Scientist: The target is a DUF1403 family protein from Hyphomicrobiales.

Target sequence: MARAAQESYALAAELSRRSNILLSVAPKLRAKKAARVVDLLLADDCVSAPGAATSAGLSDRATRRLFDRLMALGAVRELSGRGNFRLYGL

Starting minibinder: SEEFRKTLKDLMKLLLKILERRLKKKKKGKKKENKKVEKEAKKIKKIAKKLSDEKDPKKAAKILAKVAKKYGLRLIASVIDRLAAAVFH

Predicted starting complex, target first:
Amino acid sequence: MARAAQESYALAAELSRRSNILLSVAPKLRAKKAARVVDLLLADDCVSAPGAATSAGLSDRATRRLFDRLMALGAVRELSGRGNFRLYGL
Amino acid sequence: SEEFRKTLKDLMKLLLKILERRLKKKKKGKKKENKKVEKEAKKIKKIAKKLSDEKDPKKAAKILAKVAKKYGLRLIASVIDRLAAAVFH
């Protein structure tokens, strides 16, 4: 009970922290298609790199640069490294 | 608890920021969508007032999660539901 509540509070705090970072940096992103990736990250539990590229209409290179930048800014985490399949989330 | 109320208030602010961002993007889009955007903005203002007026934190969390689900914000809805379940059983 107490541990589950503590973990749930930690999840909420991290969600708020990372989401607010993402919202603050989103207007500064130069790729106008980056806004769609931001929308996906705010809505979904995780976002695949190919799924984000397809949904936003970005090249694979542009998509990778965007996620690398968002991770460096502390907004986004890489959730899985299985094979060549990359998953990202807040 | 005070921790629950503060956490819920922070999540409410986050939800409203996300929804307002969506509306601003639609306004910059096609002019024919403006009536839909204005109707949605009124709904969001009503939601914000309803949440602000609700004094029962358990009820406020249920409303907030339901709104998040309605707008496809699955991540924030999941976090709200898990927090409420952990705190209130």
């Amino acid at each position: 009970m107490a541990r589950a509540a503590q973990e749930s509070y930690a999840l909420a705090a991290e969600l708020s922290r990372r989401s607010n970072i993402l919202l603050s940096v989103a207007p500064k992103l130069r790729a106008k298609k980056a806004a769609r990736v931001v929308d996906l990250l705010l809505a979904d539990d995780c976002v695949s790199a190919p799924g984000a590229a397809t949904s936003a209409g970005l090249s694979d290179r542009a998509t990778r640069r965007l996620f690398d930048r968002l991770m460096a800014l502390g907004a986004v985490r890489e959730l899985s490294g299985r094979g060549n399949f990359r998953l990202y989330g807040l | 608890s005070e921790e629950f109320r503060k956490t819920l208030k922070d999540l409410m602010k986050l939800l409203l920021k996300i929804l307002e961002r969506r509306l601003k993007k639609k306004k910059k889009g096609k002019k024919k969508e403006n009536k839909k955007v204005e109707k949605e903005a009124k709904k969001i203002k009503k939601i914000a007032k309803k949440l602000s007026d609700e004094k029962d934190p358990k009820k406020a969390a249920k409303i907030l999660a339901k709104v998040a689900k309605k707008y496809g914000l699955r991540l924030i809805a999941s976090v709200i539901d898990r927090l409420a379940a952990a705190v209130f059983h």

Colleague: Every structure and effect we discuss is a prediction, and none rests on a binding measurement.

Scientist: What do the edits E3L, K32P and L75T do to the starting binder?

Colleague: They are predicted to be neutral, so the start stays the best design so far. In binder helix 4, Leu75 lies against the target's Leu15, Asp45 and Leu90. Thr75 gives up Leu90 but adds hydrogen bonds to the target's Asp44 and Asp45, possibly an even trade. In helix 1, Leu3 meets the target's Tyr9 as Glu3 does, while loop position 32 has no lasting target contact.

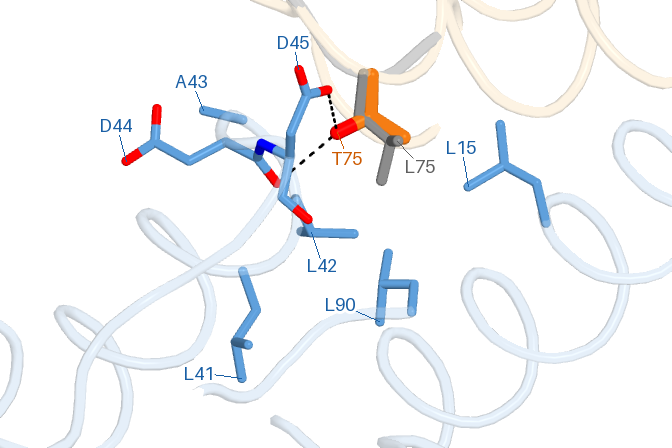
L75T near the target's Leu15, Ala43, Asp44 and Asp45, with the old side chain gray, the new one orange and target residues blue. Dashes in these pictures mark polar contacts in a single prediction; the discussion ignores those that don't recur across predictions.

Scientist: What about L75V, R82M and L83F, all in helix 4?

Colleague: That design is predicted to bind more weakly. Val75 makes a backbone hydrogen bond to the target's Asp45, but loses leucine's packing and its backbone bond to the target's Ala43. Met82 rests more fully on the target's Leu11 than arginine does, and Phe83 still covers the target's Ser8 and Tyr9. The losses at 75 may contribute, though binder Phe4 also loses its hydrogen bond to Tyr9.

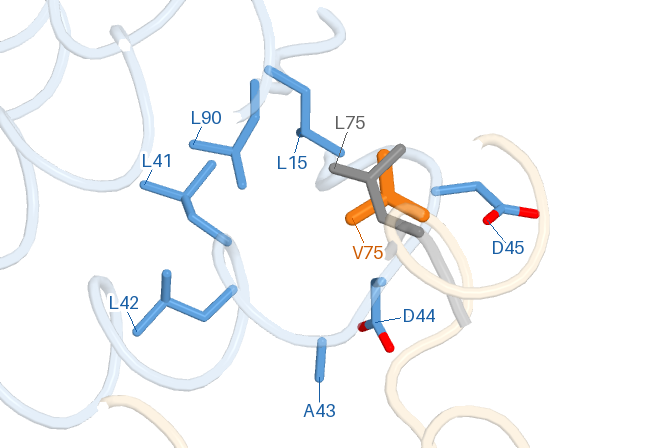
L75V with the target's Leu15, Ala43, Asp45 and Leu90.

Scientist: And E3Q, R21Y and I76L?

Colleague: The predicted effect is neutral. Arg21, in binder helix 1, touches the target's Val38, hydrogen-bonds to its Ala35 backbone and forms a salt bridge with its Asp39. Tyr21 trades those polar links for packing against the target's Leu23, Ala26 and Val38, which suggests a ring can compensate for them. Binder Gln3 and Leu76 keep their predecessors' partners, the target's Tyr9 and Leu15.

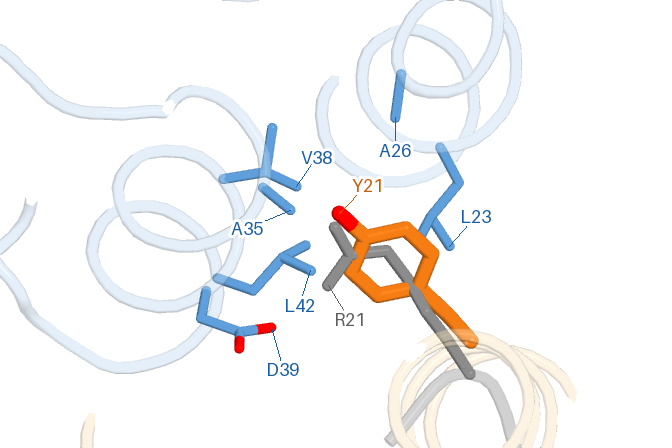
R21Y with the target's Leu23, Ala26, Val38 and Asp39.

Scientist: How do E3S, F4Y and K25Q fare in helix 1?

Colleague: Predicted binding is essentially unchanged. Binder Lys25 has a salt bridge to the target's Asp39, whereas Gln25 leans on the target's Ala35, so that bridge appears dispensable here. Binder Ser3 still touches the target's Tyr9, and Tyr4 nestles against it in place of Phe4's backbone hydrogen bond.

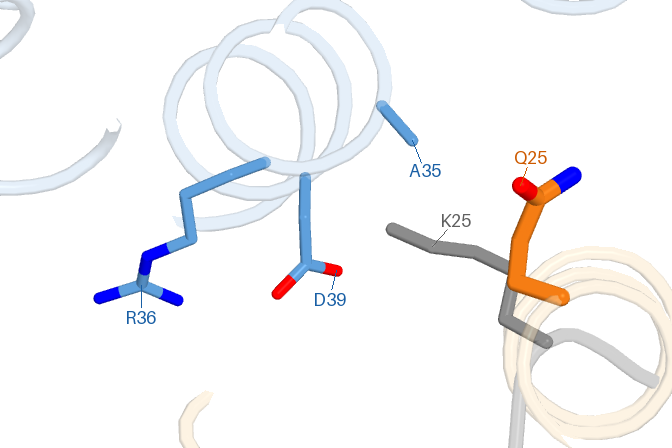
K25Q with the target's Ala35, Arg36 and Asp39.

Scientist: Suppose the edits are E3Y, R21I and L83I.

Colleague: Then the design is predicted to bind much more weakly. Binder Ile21 loses arginine's polar links and reaches only the target's Leu23, perhaps too little packing to compensate. Binder Tyr3 and Ile83 both stay on the target's Tyr9, but Val87 in helix 4 parts from it. Any of the edits could share in the loss.

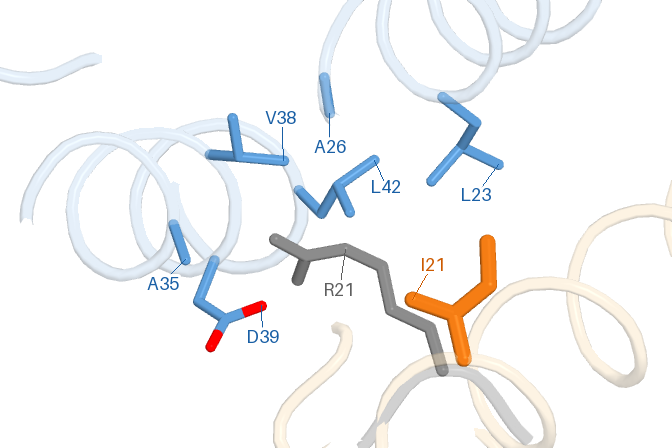
R21I with the target's Leu23, Val38, Asp39 and Leu42.

Scientist: What happens with R21F, L75T and I76L?

Colleague: This design is predicted to bind more tightly and becomes the best design so far, carrying all three edits forward. Binder Phe21 spreads across the target's nonpolar Leu23, Ala35, Val38 and Leu42. The target's Asp39, released by Arg21, pairs with binder Arg22 instead. Thr75 hydrogen-bonds to the target's Asp45 and the backbone of Ala43 and Asp45, and Leu76 stays on the target's Leu15.

L75T and I76L each appeared in a neutral design, which makes R21F a tempting explanation, but no design isolates it.

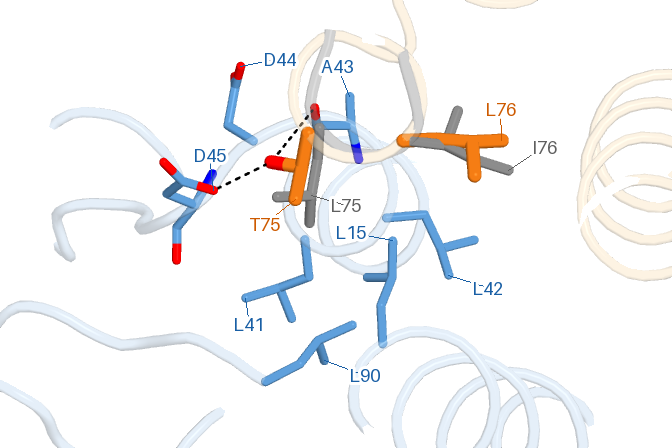
L75T and I76L with the target's Leu15, Ala43, Asp44 and Asp45.

Scientist: Building on that, what do R22N, L76M and V87A do?

Colleague: They are computed to be strongly unfavorable. Binder Asn22, shorter than arginine and uncharged, loses the salt bridge and only grazes the target's Asp39. Binder Ala87 no longer reaches the target's Tyr9 as valine does, although Met76 stays on the target's Leu15. Weakening both ends of the interface together probably explains the drop.

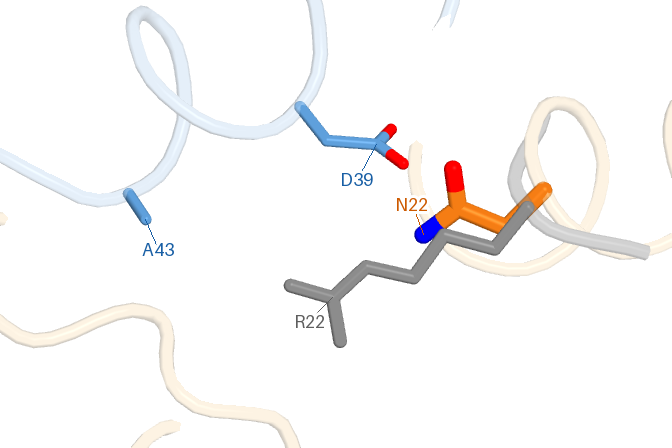
R22N with the target's Asp39 and Ala43.

Scientist: How about K25Y, R74L and L83E?

Colleague: Binding is predicted to be far weaker. Binder Leu74 keeps the backbone bond to the target's Ala43 but cannot form arginine's salt bridge with the target's Asp44. Binder Glu83 touches the target's Ser8, Tyr9 and Ala12 and hydrogen-bonds to the Tyr9 backbone, yet it puts a charge where leucine sat, and shielding a charge from water is usually costly. Binder Tyr25, like lysine, rests on the target's Ala35.

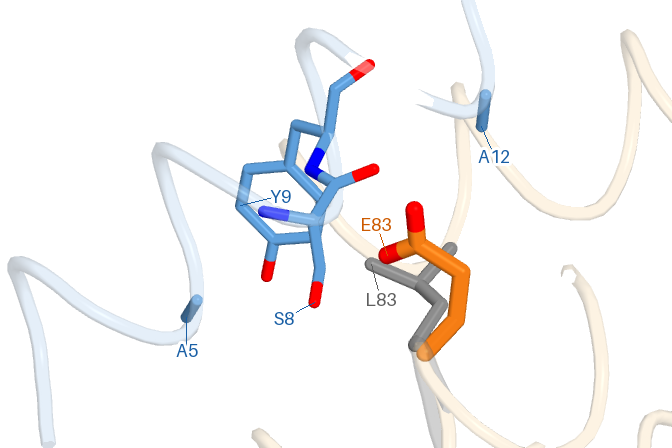
L83E with the target's Ala5, Ser8, Tyr9 and Ala12.

Scientist: What is the outcome of E3V, L11V and L83T?

Colleague: The combination is predicted to be deleterious. Binder Leu11, in helix 1, sits against the target's Ala12, which the shorter valine merely brushes. Binder Thr83 still meets the target's Ser8 and Tyr9, though with less nonpolar surface than leucine, and Val3 stays on Tyr9. A looser fit along this target helix is a plausible cause.

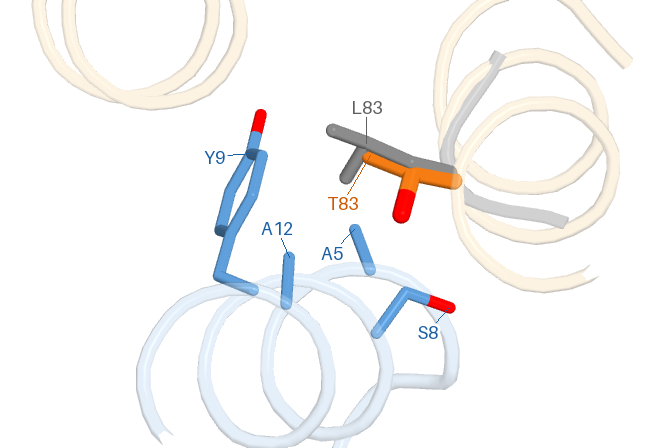
L83T with the target's Ala5, Ser8, Tyr9 and Ala12.

Scientist: And E3I, R22L and K25D?

Colleague: These are predicted to be strongly deleterious. Binder Leu22 touches the target's Asp39 but cannot make arginine's salt bridge. Asp25 replaces lysine's contact with the target's Ala35 with a negative charge close to Asp39. Attraction thus seems to give way to repulsion. Binder Ile3 simply keeps the contact with the target's Tyr9.

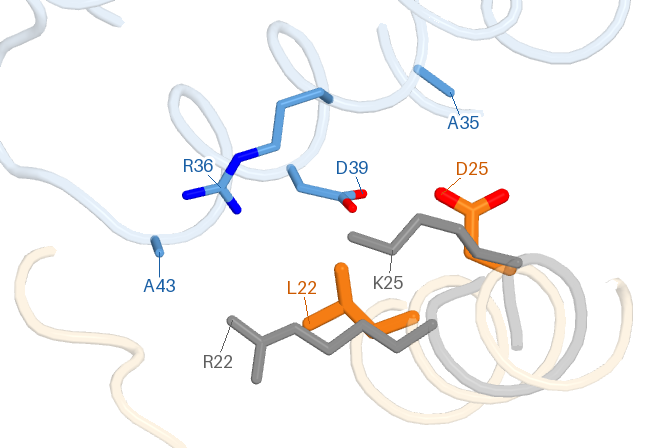
K25D and R22L with the target's Ala35, Arg36, Asp39 and Ala43.

Scientist: Where do L73F, L76M and L83A leave the binder?

Colleague: It is predicted to bind more weakly. In the loop before helix 4, Phe73 adds the target's Leu42 to leucine's contact with Ala43. However, binder Met76 only skims the target's Leu15, and Ala83 loses the target's Tyr9 and hardly reaches Ser8. The packing lost along helix 4 may outweigh the gain in the loop.

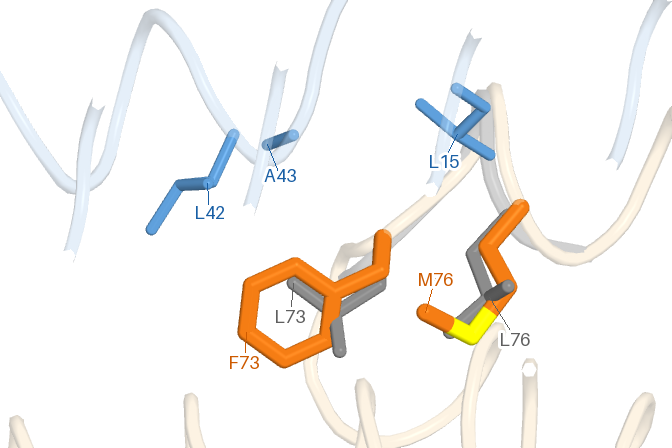
L73F and L76M with the target's Leu15, Leu42 and Ala43.

Scientist: What about K25W, V79L and L83S?

Colleague: That set is computed to be unfavorable. Binder Ser83, like alanine, falls short of the target's Tyr9. In the same helix, Leu79 keeps the target's Leu15 but exchanges Ala12 for the target's Leu11, while binder Leu76 loses Leu15. Binder Trp25 finds only lysine's partner, the target's Ala35. Every design that replaces Leu83 has fared worse, though always with other edits present.

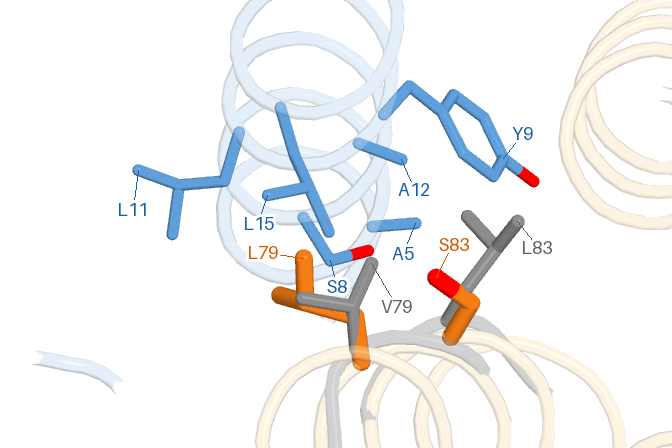
V79L and L83S with the target's Ser8, Tyr9, Leu11, Ala12 and Leu15.

Scientist: Do E3Q, K28A and V67A make a difference?

Colleague: They are predicted to be neutral. Binder Gln3 touches the target's Tyr9 just as glutamate does, so that charge seems unnecessary. Positions 28 in helix 1 and 67 in helix 3 make no sustained target contact before or after.

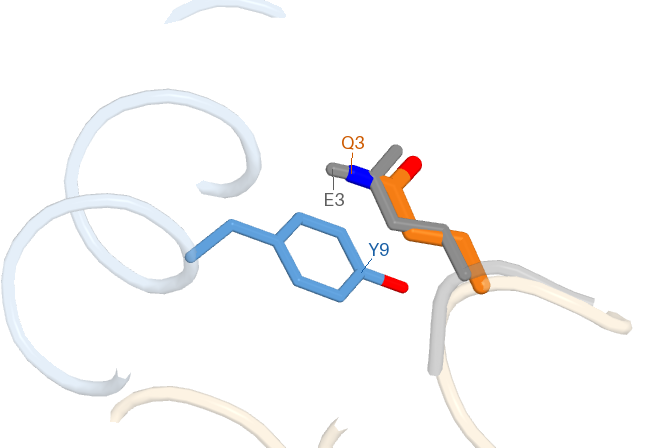
E3Q with the target's Tyr9.

Scientist: How do D10H, L14F and L76Q turn out?

Colleague: The design is predicted to bind far more weakly, and its placement is too uncertain to describe new contacts. Beforehand, binder Asp10 grazes the target's Ser16, Leu14 lies against its Ser19 and Leu76 against its Leu15. A bulky ring at 14 might crowd the target helix, and a polar amide at 76 might suit Leu15 poorly, but both are conjecture.

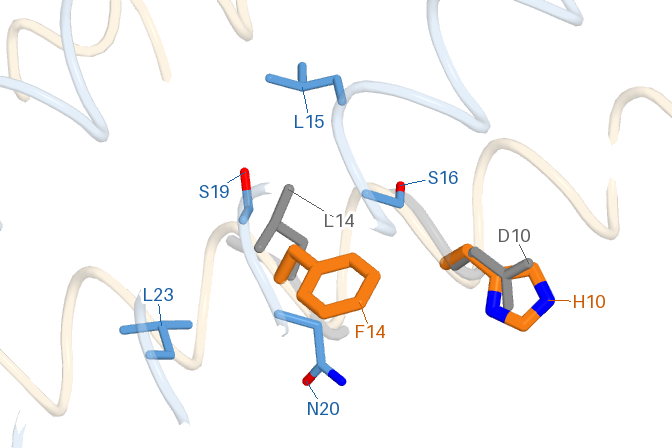
L14F and D10H with the target's Leu15, Ser16, Ser19 and Asn20.

Scientist: What comes of E3L, K25V and H89N?

Colleague: They are predicted to be beneficial, so all three carry forward in the new best design so far. Binder Leu3 and Val25 keep the same partners, the target's Tyr9 and Ala35, with nonpolar side chains replacing charged ones. At the binder's C-terminus, Asn89 loses histidine's contact with the target's Met1. The contacts do not clearly explain the gain, and E3L also appeared in a neutral design.

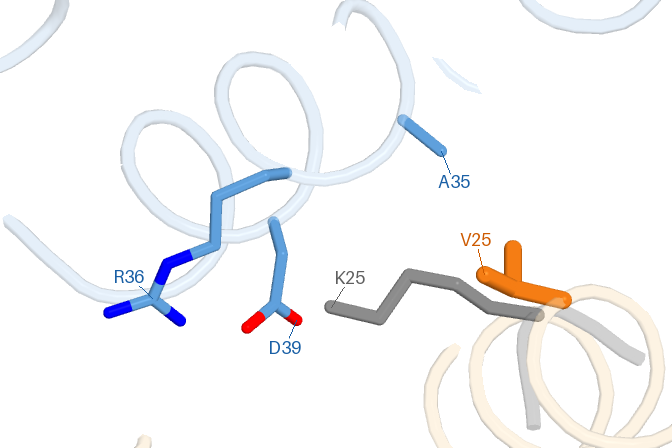
K25V with the target's Ala35, Arg36 and Asp39.

Scientist: From there, what do K13D, I63L and D81A do?

Colleague: Predicted binding stays about level, so they are not kept. These positions, in binder helices 1, 3 and 4, have no lasting contact with the target in either form, which probably explains the tolerance.

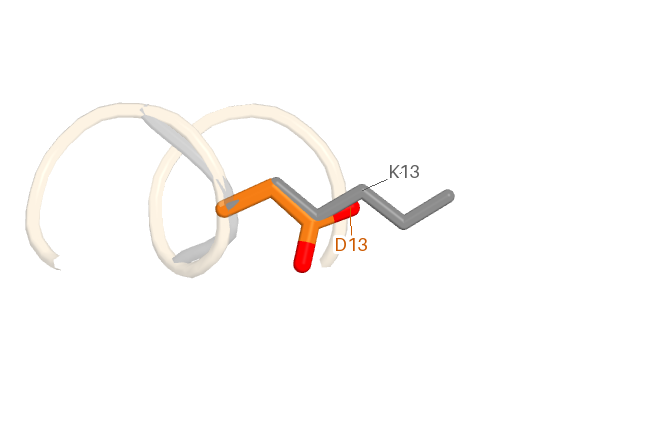
K13D, with no target residue near enough to be drawn.

Scientist: And V25N, D53G and I63L?

Colleague: These are computed to be neutral and are not kept. Binder Asn25 rests on the target's Ala35 as valine does, so this position need not be nonpolar. Positions 53 in helix 2 and 63 in helix 3 remain out of steady contact. Elsewhere, binder Phe21 gains the target's Ala26, while Phe4 loses its packing against the target's Tyr9.

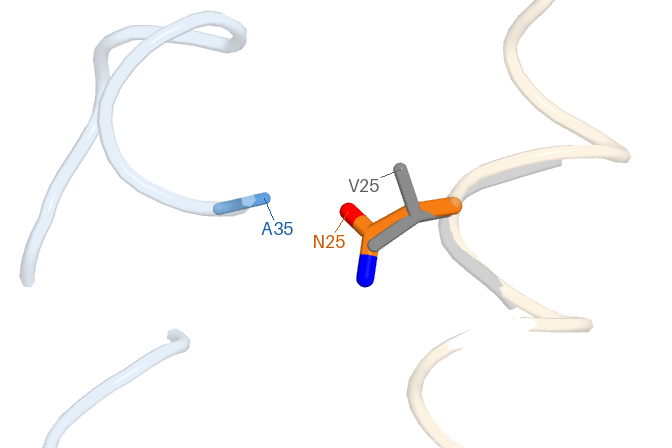
V25N with the target's Ala35.

Scientist: Which design is best overall?

Colleague: The one carrying E3L, R21F, K25V, L75T, I76L and H89N. It is predicted to bind much more tightly than the start, with a confidently modelled interface.

Final sequence: SELFRKTLKDLMKLLLKILEFRLKVKKKGKKKENKKVEKEAKKIKKIAKKLSDEKDPKKAAKILAKVAKKYGLRTLASVIDRLAAAVFN

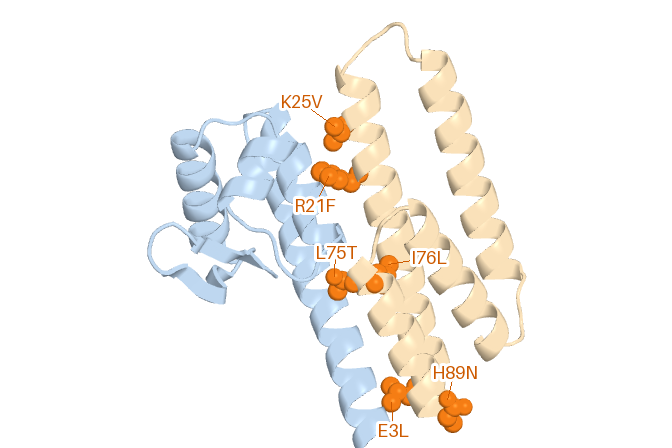
The whole final complex, with the target pale blue, the binder pale orange and side chains that differ from the start as orange spheres.

Scientist: So what does this target want from a binder?

Colleague: Binder helices 1 and 4 carry the interface. Since the edits came in groups, advice on single positions is inference. The predictions favor phenylalanine at binder position 21, over the target's Leu23, Ala35 and Val38, with Arg22 beside it to pair with the target's Asp39. At the target's acidic loop, they favor binder Arg74 for Asp44 and Thr75 for hydrogen bonds around Ala43 and Asp45.

Along the target helix running from Ser8 to Ser19, they favor keeping the binder's nonpolar Leu11, Leu14, Leu76, Val79, Leu83 and Val87. Binder position 3 accepts varied side chains, and 25 accepts valine or asparagine.

The predictions argue against removing the positive charge at binder position 22 or 74, placing an acid at 25 near the target's Asp39, or shortening 11 or 87. Above all, they favor leaving Leu83 in place, since designs with smaller, larger, polar or charged replacements are all predicted to bind more weakly.